The target is Cse3 from *Azospirillum*, a CRISPR-associated protein of the family that cuts CRISPR RNA; the sequence may be one domain of it. Both chains are numbered sequentially from their first residue.

Target sequence: MSSILFSKVELQPAADGSSGALVAYLARTAQNLGQVHHLVWSLFGDRGSDRQFLYRMTGAGVRQPILLYSAEPPKDNTGLWKVETKSMTLPETAGERVAWAIRVNPVVSRDGKKHDVVTDARRTAPKDERWDDTARRVMPGWLAPRLEKIGLQVSEGDIVVEGSAKHEFPHDRGGRPVTVRTVDLSGIATVTDPATLASGILNGIGSAKIYGCGLLLLRKIA

The binder was a 64-residue helical miniprotein.

Starting design: MKEELEKMSDEELKVFARIVFFLSNDFSDDELPEEIIEVLREKIKGKEDEIIEAIYEERKRRNR

A model of the two together, with the target as the first chain:
Amino acid sequence: MSSILFSKVELQPAADGSSGALVAYLARTAQNLGQVHHLVWSLFGDRGSDRQFLYRMTGAGVRQPILLYSAEPPKDNTGLWKVETKSMTLPETAGERVAWAIRVNPVVSRDGKKHDVVTDARRTAPKDERWDDTARRVMPGWLAPRLEKIGLQVSEGDIVVEGSAKHEFPHDRGGRPVTVRTVDLSGIATVTDPATLASGILNGIGSAKIYGCGLLLLRKIA
Amino acid sequence: MKEELEKMSDEELKVFARIVFFLSNDFSDDELPEEIIEVLREKIKGKEDEIIEAIYEERKRRNR
């Protein structure tokens, strides 16, 4: 096991225009993470196998490209996708620098219960601190150790918090809505363990991977 | 490049960063006319790492 595939997929109508209404319909009906993940999973034909891919939305909906890491190439059985796939280039040498970006669902356990890190910090935050300011204060401390564990070194002060979002959508079986909070982060890191990075990158970081979190974008830089 | 990035709105910087990311990975970008994409591809050729780092520094500056 050595190759990880990096893909960009995008819904597109057929060149003759025959699928334009279908693509528009799919874009209108896949408006939340609960609906989007089913559409993304269709590219892998999964029937109960363990997930062997990560994905990240690049925009608010499925009309914008979706980035994928996967062990096997995505398969478009519908003809509705433009698919671009290549082998991922990973750093091979400790000391190399990488630019990175990630969308995470940042969860901690406290007293056996899971909490969103930013929500938890908000309970004691100054009352005039905005949500994104709380995230800027606490997310570097959450992410840096997790990057270190996967073989990357970064100083907390160098982690950029790009933004956050709350996603609420119906549970597939009814009941209370599912809530997924996400934070987008980026930075430059130094590789400390290329082998650990290579073996762990498809596992992803944090929770809610089925909803498009945990994909660590990487690019080697000089 | 730093001066040009500082003049961009948050939305302009987001779009520019996406285009740089797609082009540096040899992915297409279908939102802009191909003529504009080719101009951008030529401008970033050989400077991808420098531009990516400049984008990071500008985002870091705004992150305060």

In the modelled complex, the starting design met the target in two stretches. The first ran from the end of helix 2 into the loop after it. There F21, F22 and F27 lay against a patch made by the target's F6, K8, P65, L67 and L217, with the target's E84 and K86 beside F27. S28 and D30 added polar contacts to the target's K8, K82 and E84, and to Q12. The second stretch was helix 4, where D49, E53, R59 and K60 paired with the target's R219, R97, E162 and D158. I52, Y56 and N63 filled in between them.

Everything here, structures and outcomes alike, was computed by a model that judges interfaces; nothing was measured. Each variant was built on the current lead, which at first was the starting design.

## N25L

The first change was N to L at position 25, the last residue of helix 2. N25 touched the target through its backbone, which hydrogen-bonded to the target's K86.

In silico, this change was expected to lower affinity for the target, so the starting design remained the current lead. The backbone hydrogen bond survived, and L25 now lay against the target's F6. Meanwhile the binder's F21 lost its contacts with the target's F6 and L67. Perhaps the new greasy side chain gained its place at a neighbor's expense.

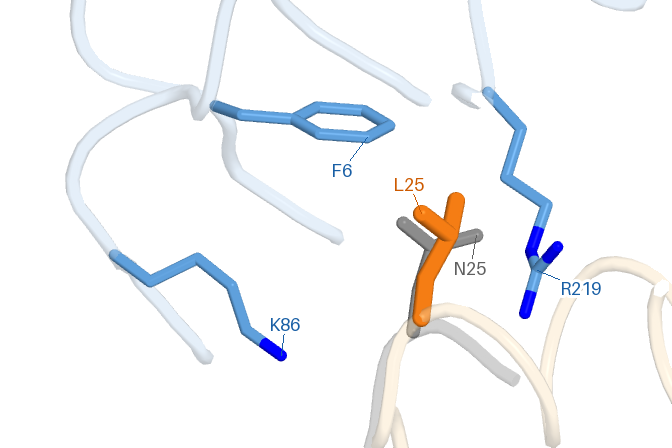
Close-up of N25L, with the old side chain in gray, the new one in orange and the target's F6, K86 and R219 in blue. Here and below, any dashes link polar atoms that lie close in one sampled model; some don't hold up in repeat predictions, and the text doesn't count them.

## F27K

Next came F to K at position 27, in the loop after helix 2. F27 was buried among the target's F6, S7, K8, E84 and K86.

Where K replaced F, this binder's predicted affinity slipped badly, and the change was dropped. The model did not settle on a trustworthy arrangement, so no new contacts can be read. A likely reason is that a charged side chain could not replace the broad, greasy ring against F6.

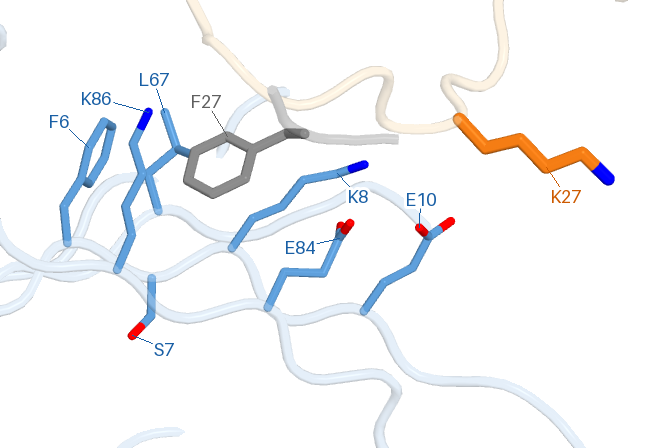
Close-up of F27K, laid onto the earlier design's pose, with the target's F6, S7, K8, E10, L67, E84 and K86.

## D29K

This variant changed D to K at position 29, in the same loop. D29 sat at the edge of the interface, with only a glancing contact to the target's K8.

The change likely disfavored complex formation, by a plain margin in the prediction, and the starting design stayed in front. K29 had the same slight contact with K8. Elsewhere the binder's R18 gained a hydrogen bond to the backbone of the target's T58, which evidently did not make up the loss. Placing one positive charge near another is a plausible cause.

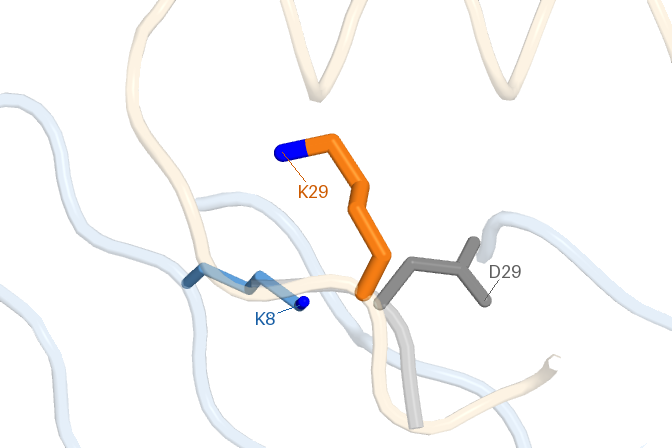
Close-up of D29K beside the target's K8.

## F27L

Position 27 was tried again, this time F to L, which kept the side chain greasy but gave up the ring. The F it replaced still touched F6, S7, K8, E84 and K86 of the target.

What this change did, basically, was reduce predicted binding, though less severely than K had at the same position. The current lead was unchanged. L27 held on to F6, K8 and E84 but lost S7 and K86, and the binder's F21 lost L67. The smaller, non-aromatic side chain probably covered less of the patch.

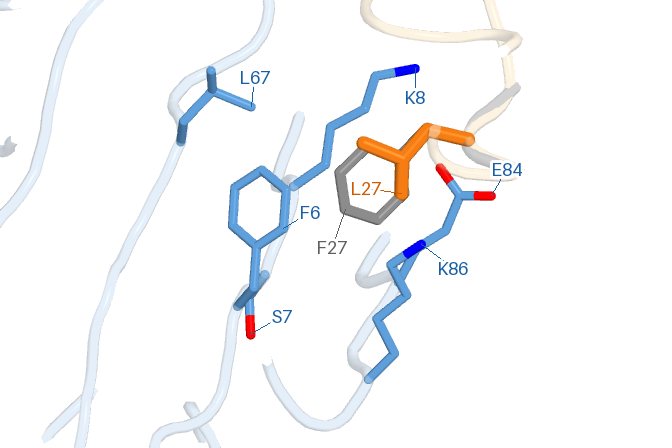
Close-up of F27L with the target's F6, S7, K8, L67, E84 and K86.

## D29Y

Position 29 returned with D to Y. As before, D29 only grazed the target's K8.

In silico, this change was expected to raise affinity for the target by a plain margin, and the design carrying Y29 became the current lead. Yet Y29 grazed K8 much as D29 had. The one listed gain, the binder's K60 resting against the target's D158, had also appeared with K at position 29, so it cannot explain the result. An aromatic ring may suit this edge better than a charge, but the contacts do not show why.

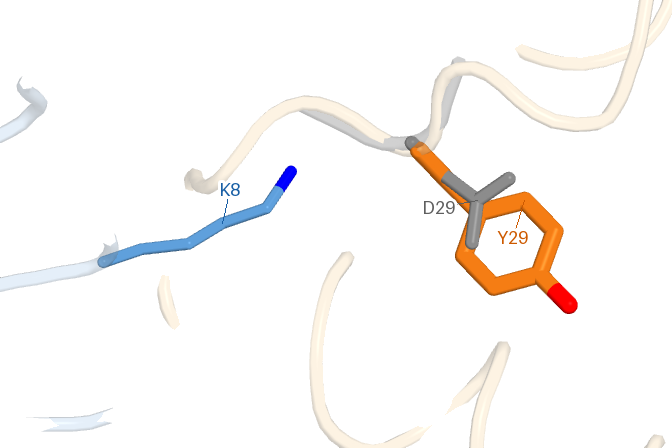
Close-up of D29Y beside the target's K8.

## F27I

With Y29 in place, F was changed to I at position 27. In this lead, F27 touched the target's F6, K8 and E84.

Where I replaced F, this binder's affinity was predicted to slip a long way, and Y29 alone was carried forward. I27 kept F6 and K8 but lost E84. R18 again gained its hydrogen bond to the backbone of T58, without rescuing the variant. Like L, I is greasy but smaller than F and has no ring, which fits a site that favors a large aromatic side chain.

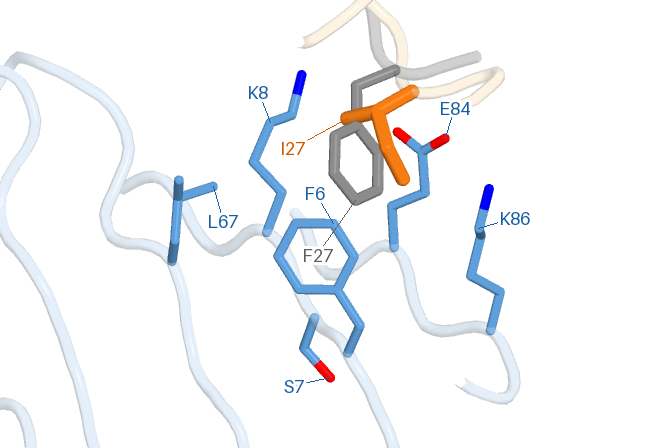
Close-up of F27I with the target's F6, S7, K8, L67, E84 and K86.

## F27E

The same F, with the same contacts to the target's F6, K8 and E84, was then changed to E.

This change likely disfavored complex formation, and the predicted drop was large; the current lead held. Again the model gave no arrangement worth reading in detail. E carries the opposite charge to K, yet both fared very poorly here, which suggests that the site has little tolerance for charge of either sign.

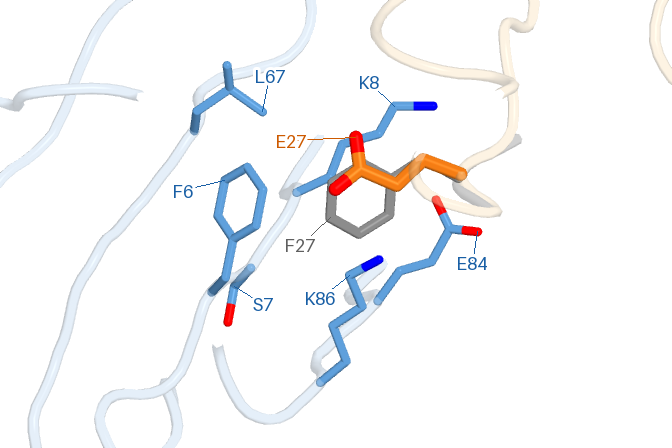
Close-up of F27E, laid onto the earlier design's pose, with the target's F6, S7, K8, L67, E84 and K86.

## F21V

Attention moved to helix 2, with F to V at position 21. F21 rested against the target's L67 and L217.

What this change did, basically, was leave predicted binding about as it was, so F21 was kept. V21 only brushed L67, and the backbone hydrogen bond from the binder's N25 to the target's K86 disappeared. In exchange, the binder's F22 reached L67, and R18 made contacts with T58, including a hydrogen bond to its backbone. These gains may have offset the losses.

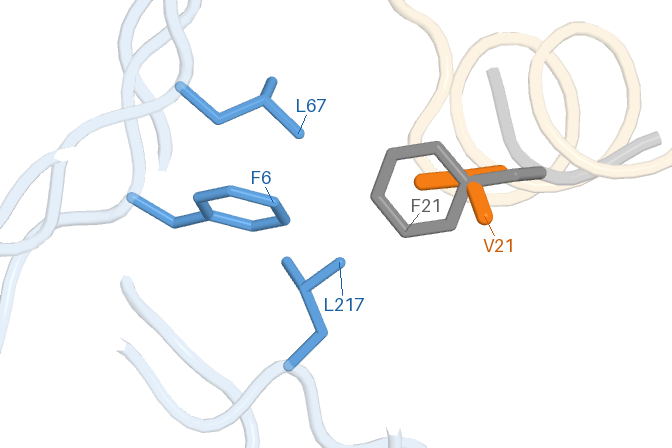
Close-up of F21V with the target's F6, L67 and L217.

## D49I

On helix 4, D was changed to I at position 49. D49 formed a salt bridge with the target's R219, touched I221, and hydrogen-bonded to the backbone of A222.

In silico, this change was expected to lower affinity for the target, and D49 stayed in the lead. I49 kept only the contact with I221. The binder's E53 also lost its salt bridge with the target's R97 and its contact with I188. Losing the negative charge that faced R219 is the simplest explanation, though the changes at E53 may have contributed.

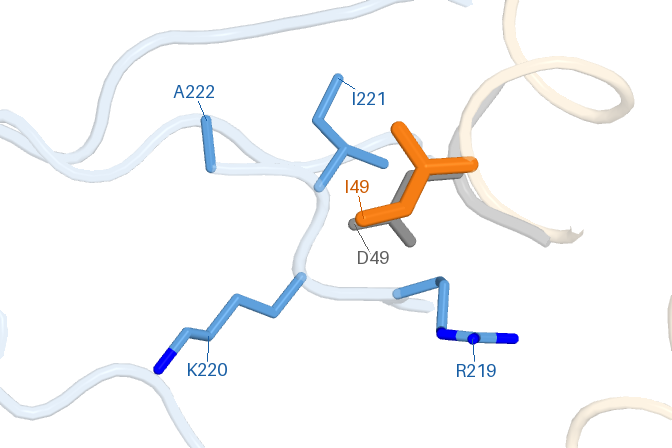
Close-up of D49I with the target's R219, K220, I221 and A222.

## I52L

One turn along helix 4, I was changed to L at position 52, a swap between greasy side chains of equal size. I52 lay along the target's R219.

Where L replaced I, this binder's predicted affinity slipped by a plain margin, and the current lead was unchanged. L52 still lay against R219. On helix 2, F22 gained the target's L67 while F21 lost it. The contacts do not explain the drop; the different branching of the two side chains may matter.

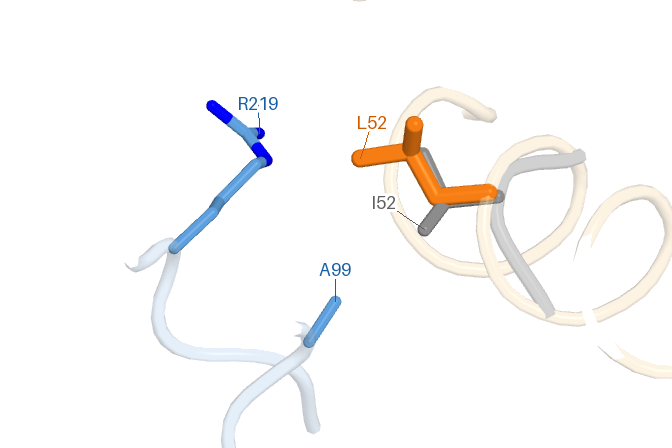
Close-up of I52L with the target's A99 and R219.

## D30K

Back in the loop, D was changed to K at position 30. D30 formed a salt bridge with the target's K82 and a hydrogen bond to Q12, although it also sat near the like-charged E10.

This change likely disfavored complex formation, with a large predicted loss, and D30 was retained. The model offered no dependable placement for the new side chain. Reversing the charge would replace attraction to K82 with repulsion, a probable cause even with E10 nearby.

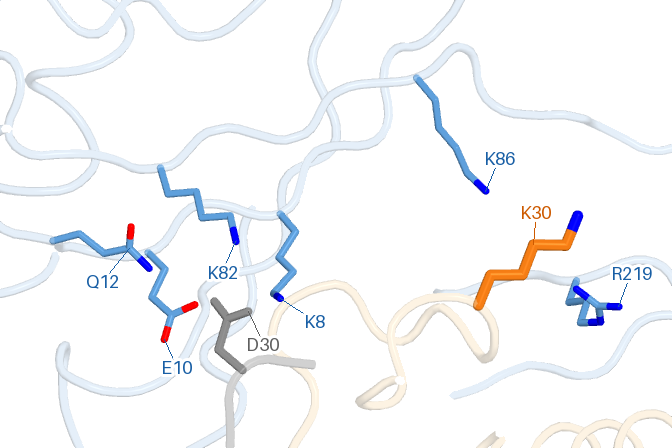
Close-up of D30K, laid onto the earlier design's pose, with the target's K8, E10, Q12, K82, K86 and R219.

## R59N

Further along helix 4, R was changed to N at position 59. R59 paired with the target's E162 in a salt bridge and lay against V160.

What this change did, basically, was leave predicted binding about as it was, and the lead kept R59. N59 only skimmed V160 and E162, so the salt bridge was gone. The binder's N63 lost its hydrogen bond to the backbone of V161, but its own backbone gained one to R136, and the binder's N25 gained another to K86. The new hydrogen bonds may have balanced the loss.

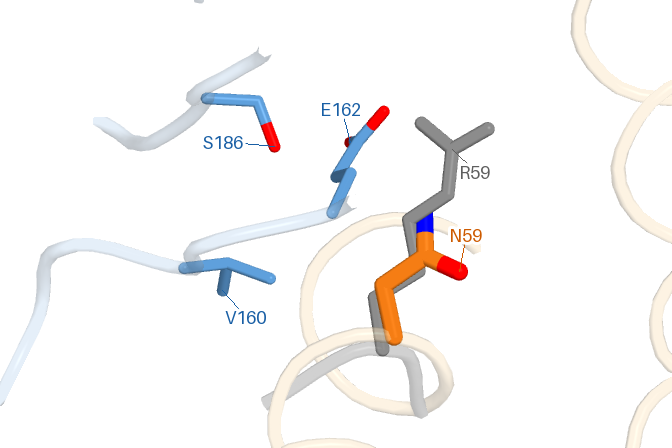
Close-up of R59N with the target's V160, E162 and S186.

## Y29R

The Y now at position 29 was changed to R. It had only its light contact with the target's K8.

In silico, this change was expected to lower affinity for the target sharply, and Y29 stayed. R29 touched K8 as lightly as before, and no other contact was listed as changed. As with K at this position, a positive charge near K8 is the likely problem.

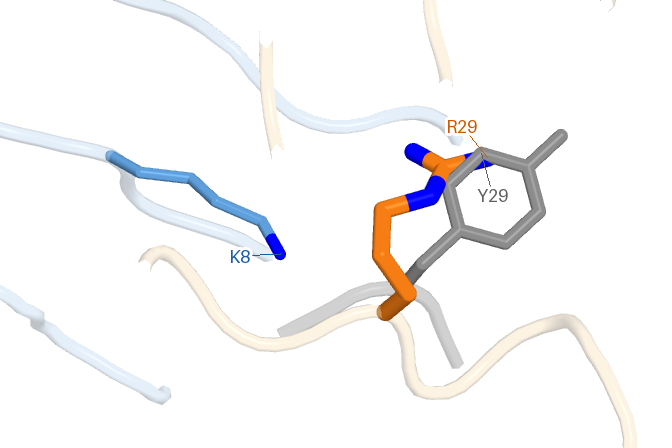
Close-up of Y29R beside the target's K8.

## D49Y

D49 still had its salt bridge with the target's R219, its contact with I221 and its hydrogen bond to the backbone of A222. This time it was changed to Y.

Where Y replaced D, this binder's affinity was predicted to slip far, and D49 was kept. Y49 touched K220, I221 and A222, and the binder's I52 gained I221. More contact did not help. Like I, Y lacks the negative charge that had paired with R219, which probably accounts for much of the loss.

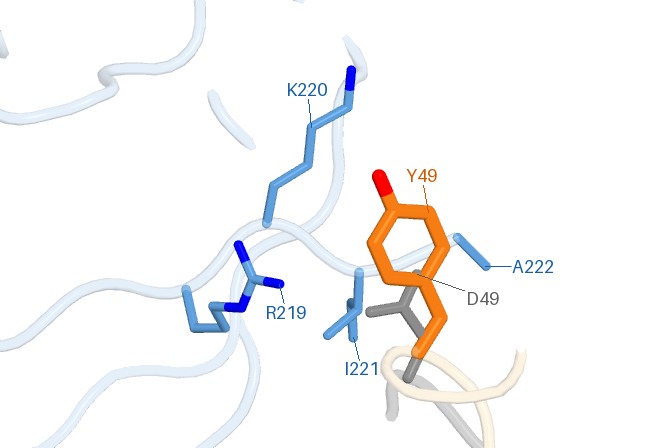
Close-up of D49Y with the target's R219, K220, I221 and A222.

## E53D

At position 53 on helix 4, E was changed to D, which keeps the charge on a shorter side chain. E53 formed a salt bridge with the target's R97 and rested against I188.

This change likely disfavored complex formation, by a plain predicted margin, and E53 remained. D53 kept the salt bridge with R97 but no longer reached I188. The shorter side chain probably gave up useful contact there.

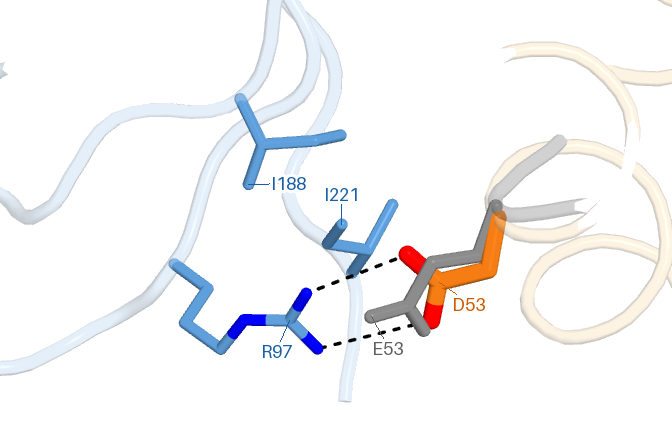
Close-up of E53D with the target's R97, I188 and I221.

## S28A

In the loop, S was changed to A at position 28. The backbone of S28 hydrogen-bonded to the target's K8 and E84, while its side chain hydrogen-bonded to K8, K82 and E84.

What this change did, basically, was reduce predicted binding by a plain margin, so the lead kept S28. The backbone hydrogen bonds to K8 and E84 remained, but A28 had no hydroxyl with which to make the others. That loss is the likely reason.

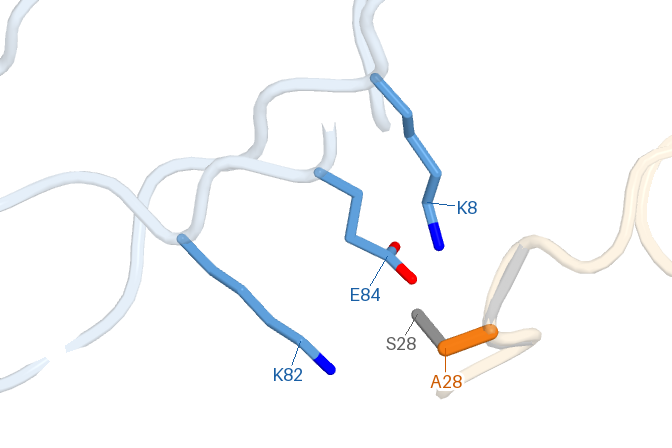
Close-up of S28A with the target's K8, K82 and E84.

## E53L

Position 53 was tried again, with E to L. E53 still had its salt bridge with the target's R97 and its contact with I188.

In silico, this change was expected to raise affinity for the target by a plain margin, and L53 joined Y29 in the current lead. The salt bridge was gone, but L53 lay against both I188 and I221. The binder's R18 also gained hydrogen bonds to T58, one of them to its backbone. A greasy side chain between two greasy target residues is a reasonable explanation, and it fits the drop seen when D lost I188.

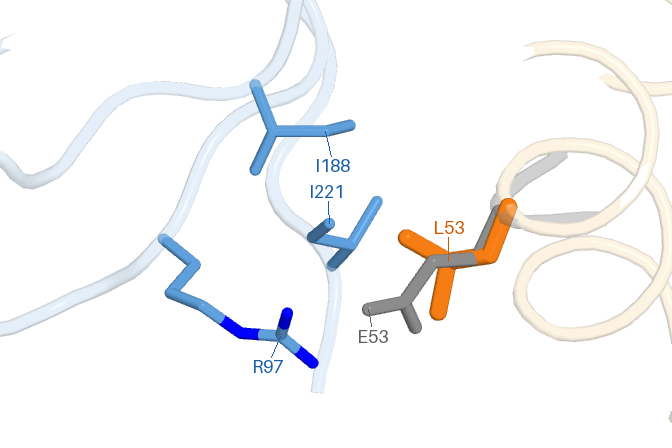
Close-up of E53L with the target's R97, I188 and I221.

## F22L

On helix 2, F was changed to L at position 22. F22 touched the target's K8, T58 and P65.

Where L replaced F, this binder's predicted affinity slipped by a plain margin, and the change was not kept. L22 held on to K8 but lost T58 and P65. The binder's R18 lost its hydrogen bond to the T58 side chain, while F21 gained F6. The smaller side chain probably left part of the patch uncovered.

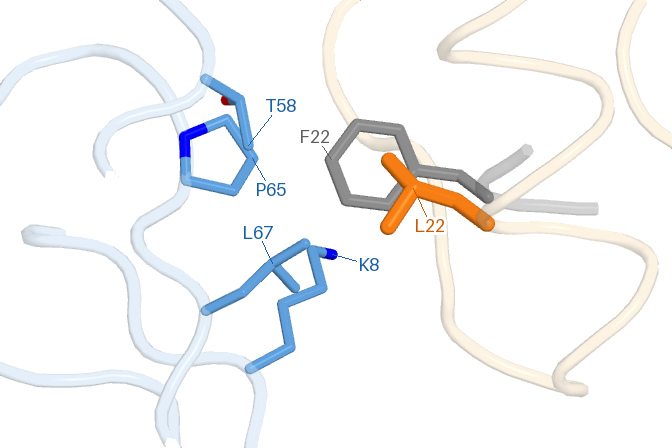
Close-up of F22L with the target's K8, T58, P65 and L67.

## The final design and what this target wants

The best design overall was the starting sequence with two changes, D to Y at position 29 and E to L at position 53. It was predicted to bind far better than the start.

Final design: MKEELEKMSDEELKVFARIVFFLSNDFSYDELPEEIIEVLREKIKGKEDEIILAIYEERKRRNR

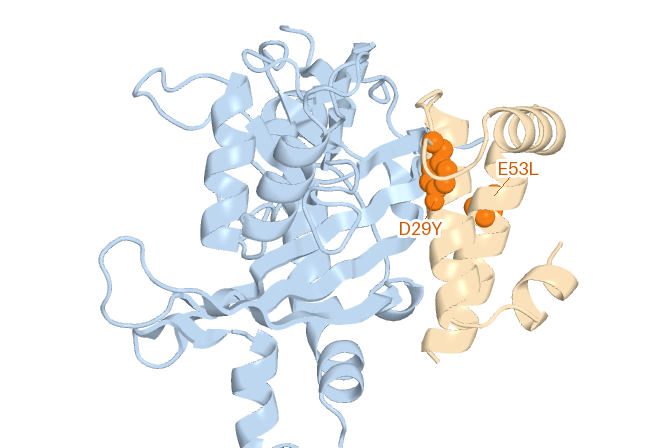
The whole final complex, with the target in pale blue, the binder in pale orange, and the side chains that differ from the start as orange spheres.

The predictions favor a large aromatic anchor at position 27, set against the target's F6, K8 and E84. L, I, K and E all did worse there, and L did the least damage. They also favor F at position 22, while position 21 tolerated V. Next to that anchor, S28 and D30 supplied the polar contacts: a small hydroxyl near K8, K82 and E84, and a negative charge facing K82.

At position 29, Y was favored over D, and both K and R did worse than the residue they replaced. Avoiding positive charge beside K8 is therefore the safer lesson; why Y helped remains unclear. N was preferred to L at position 25, also without a firm explanation.

On helix 4, the predictions favor a negative charge at position 49, facing R219, and neither I nor Y could stand in for it. Position 52 favored I over L. Position 53 favored a greasy side chain reaching I188 and I221, even at the cost of a salt bridge with R97. Position 59 tolerated the loss of its salt bridge with E162. Y56, K60 and N63 also made many modelled contacts, but they were never varied, so their importance is untested.

Two habits are worth avoiding here. One is trimming or charging the aromatic anchor. The other is judging a variant by its number of contacts: Y49 touched more target residues than I49 and was still predicted to fare very poorly. What seemed to matter was whether each side chain's character matched the target residues it faced.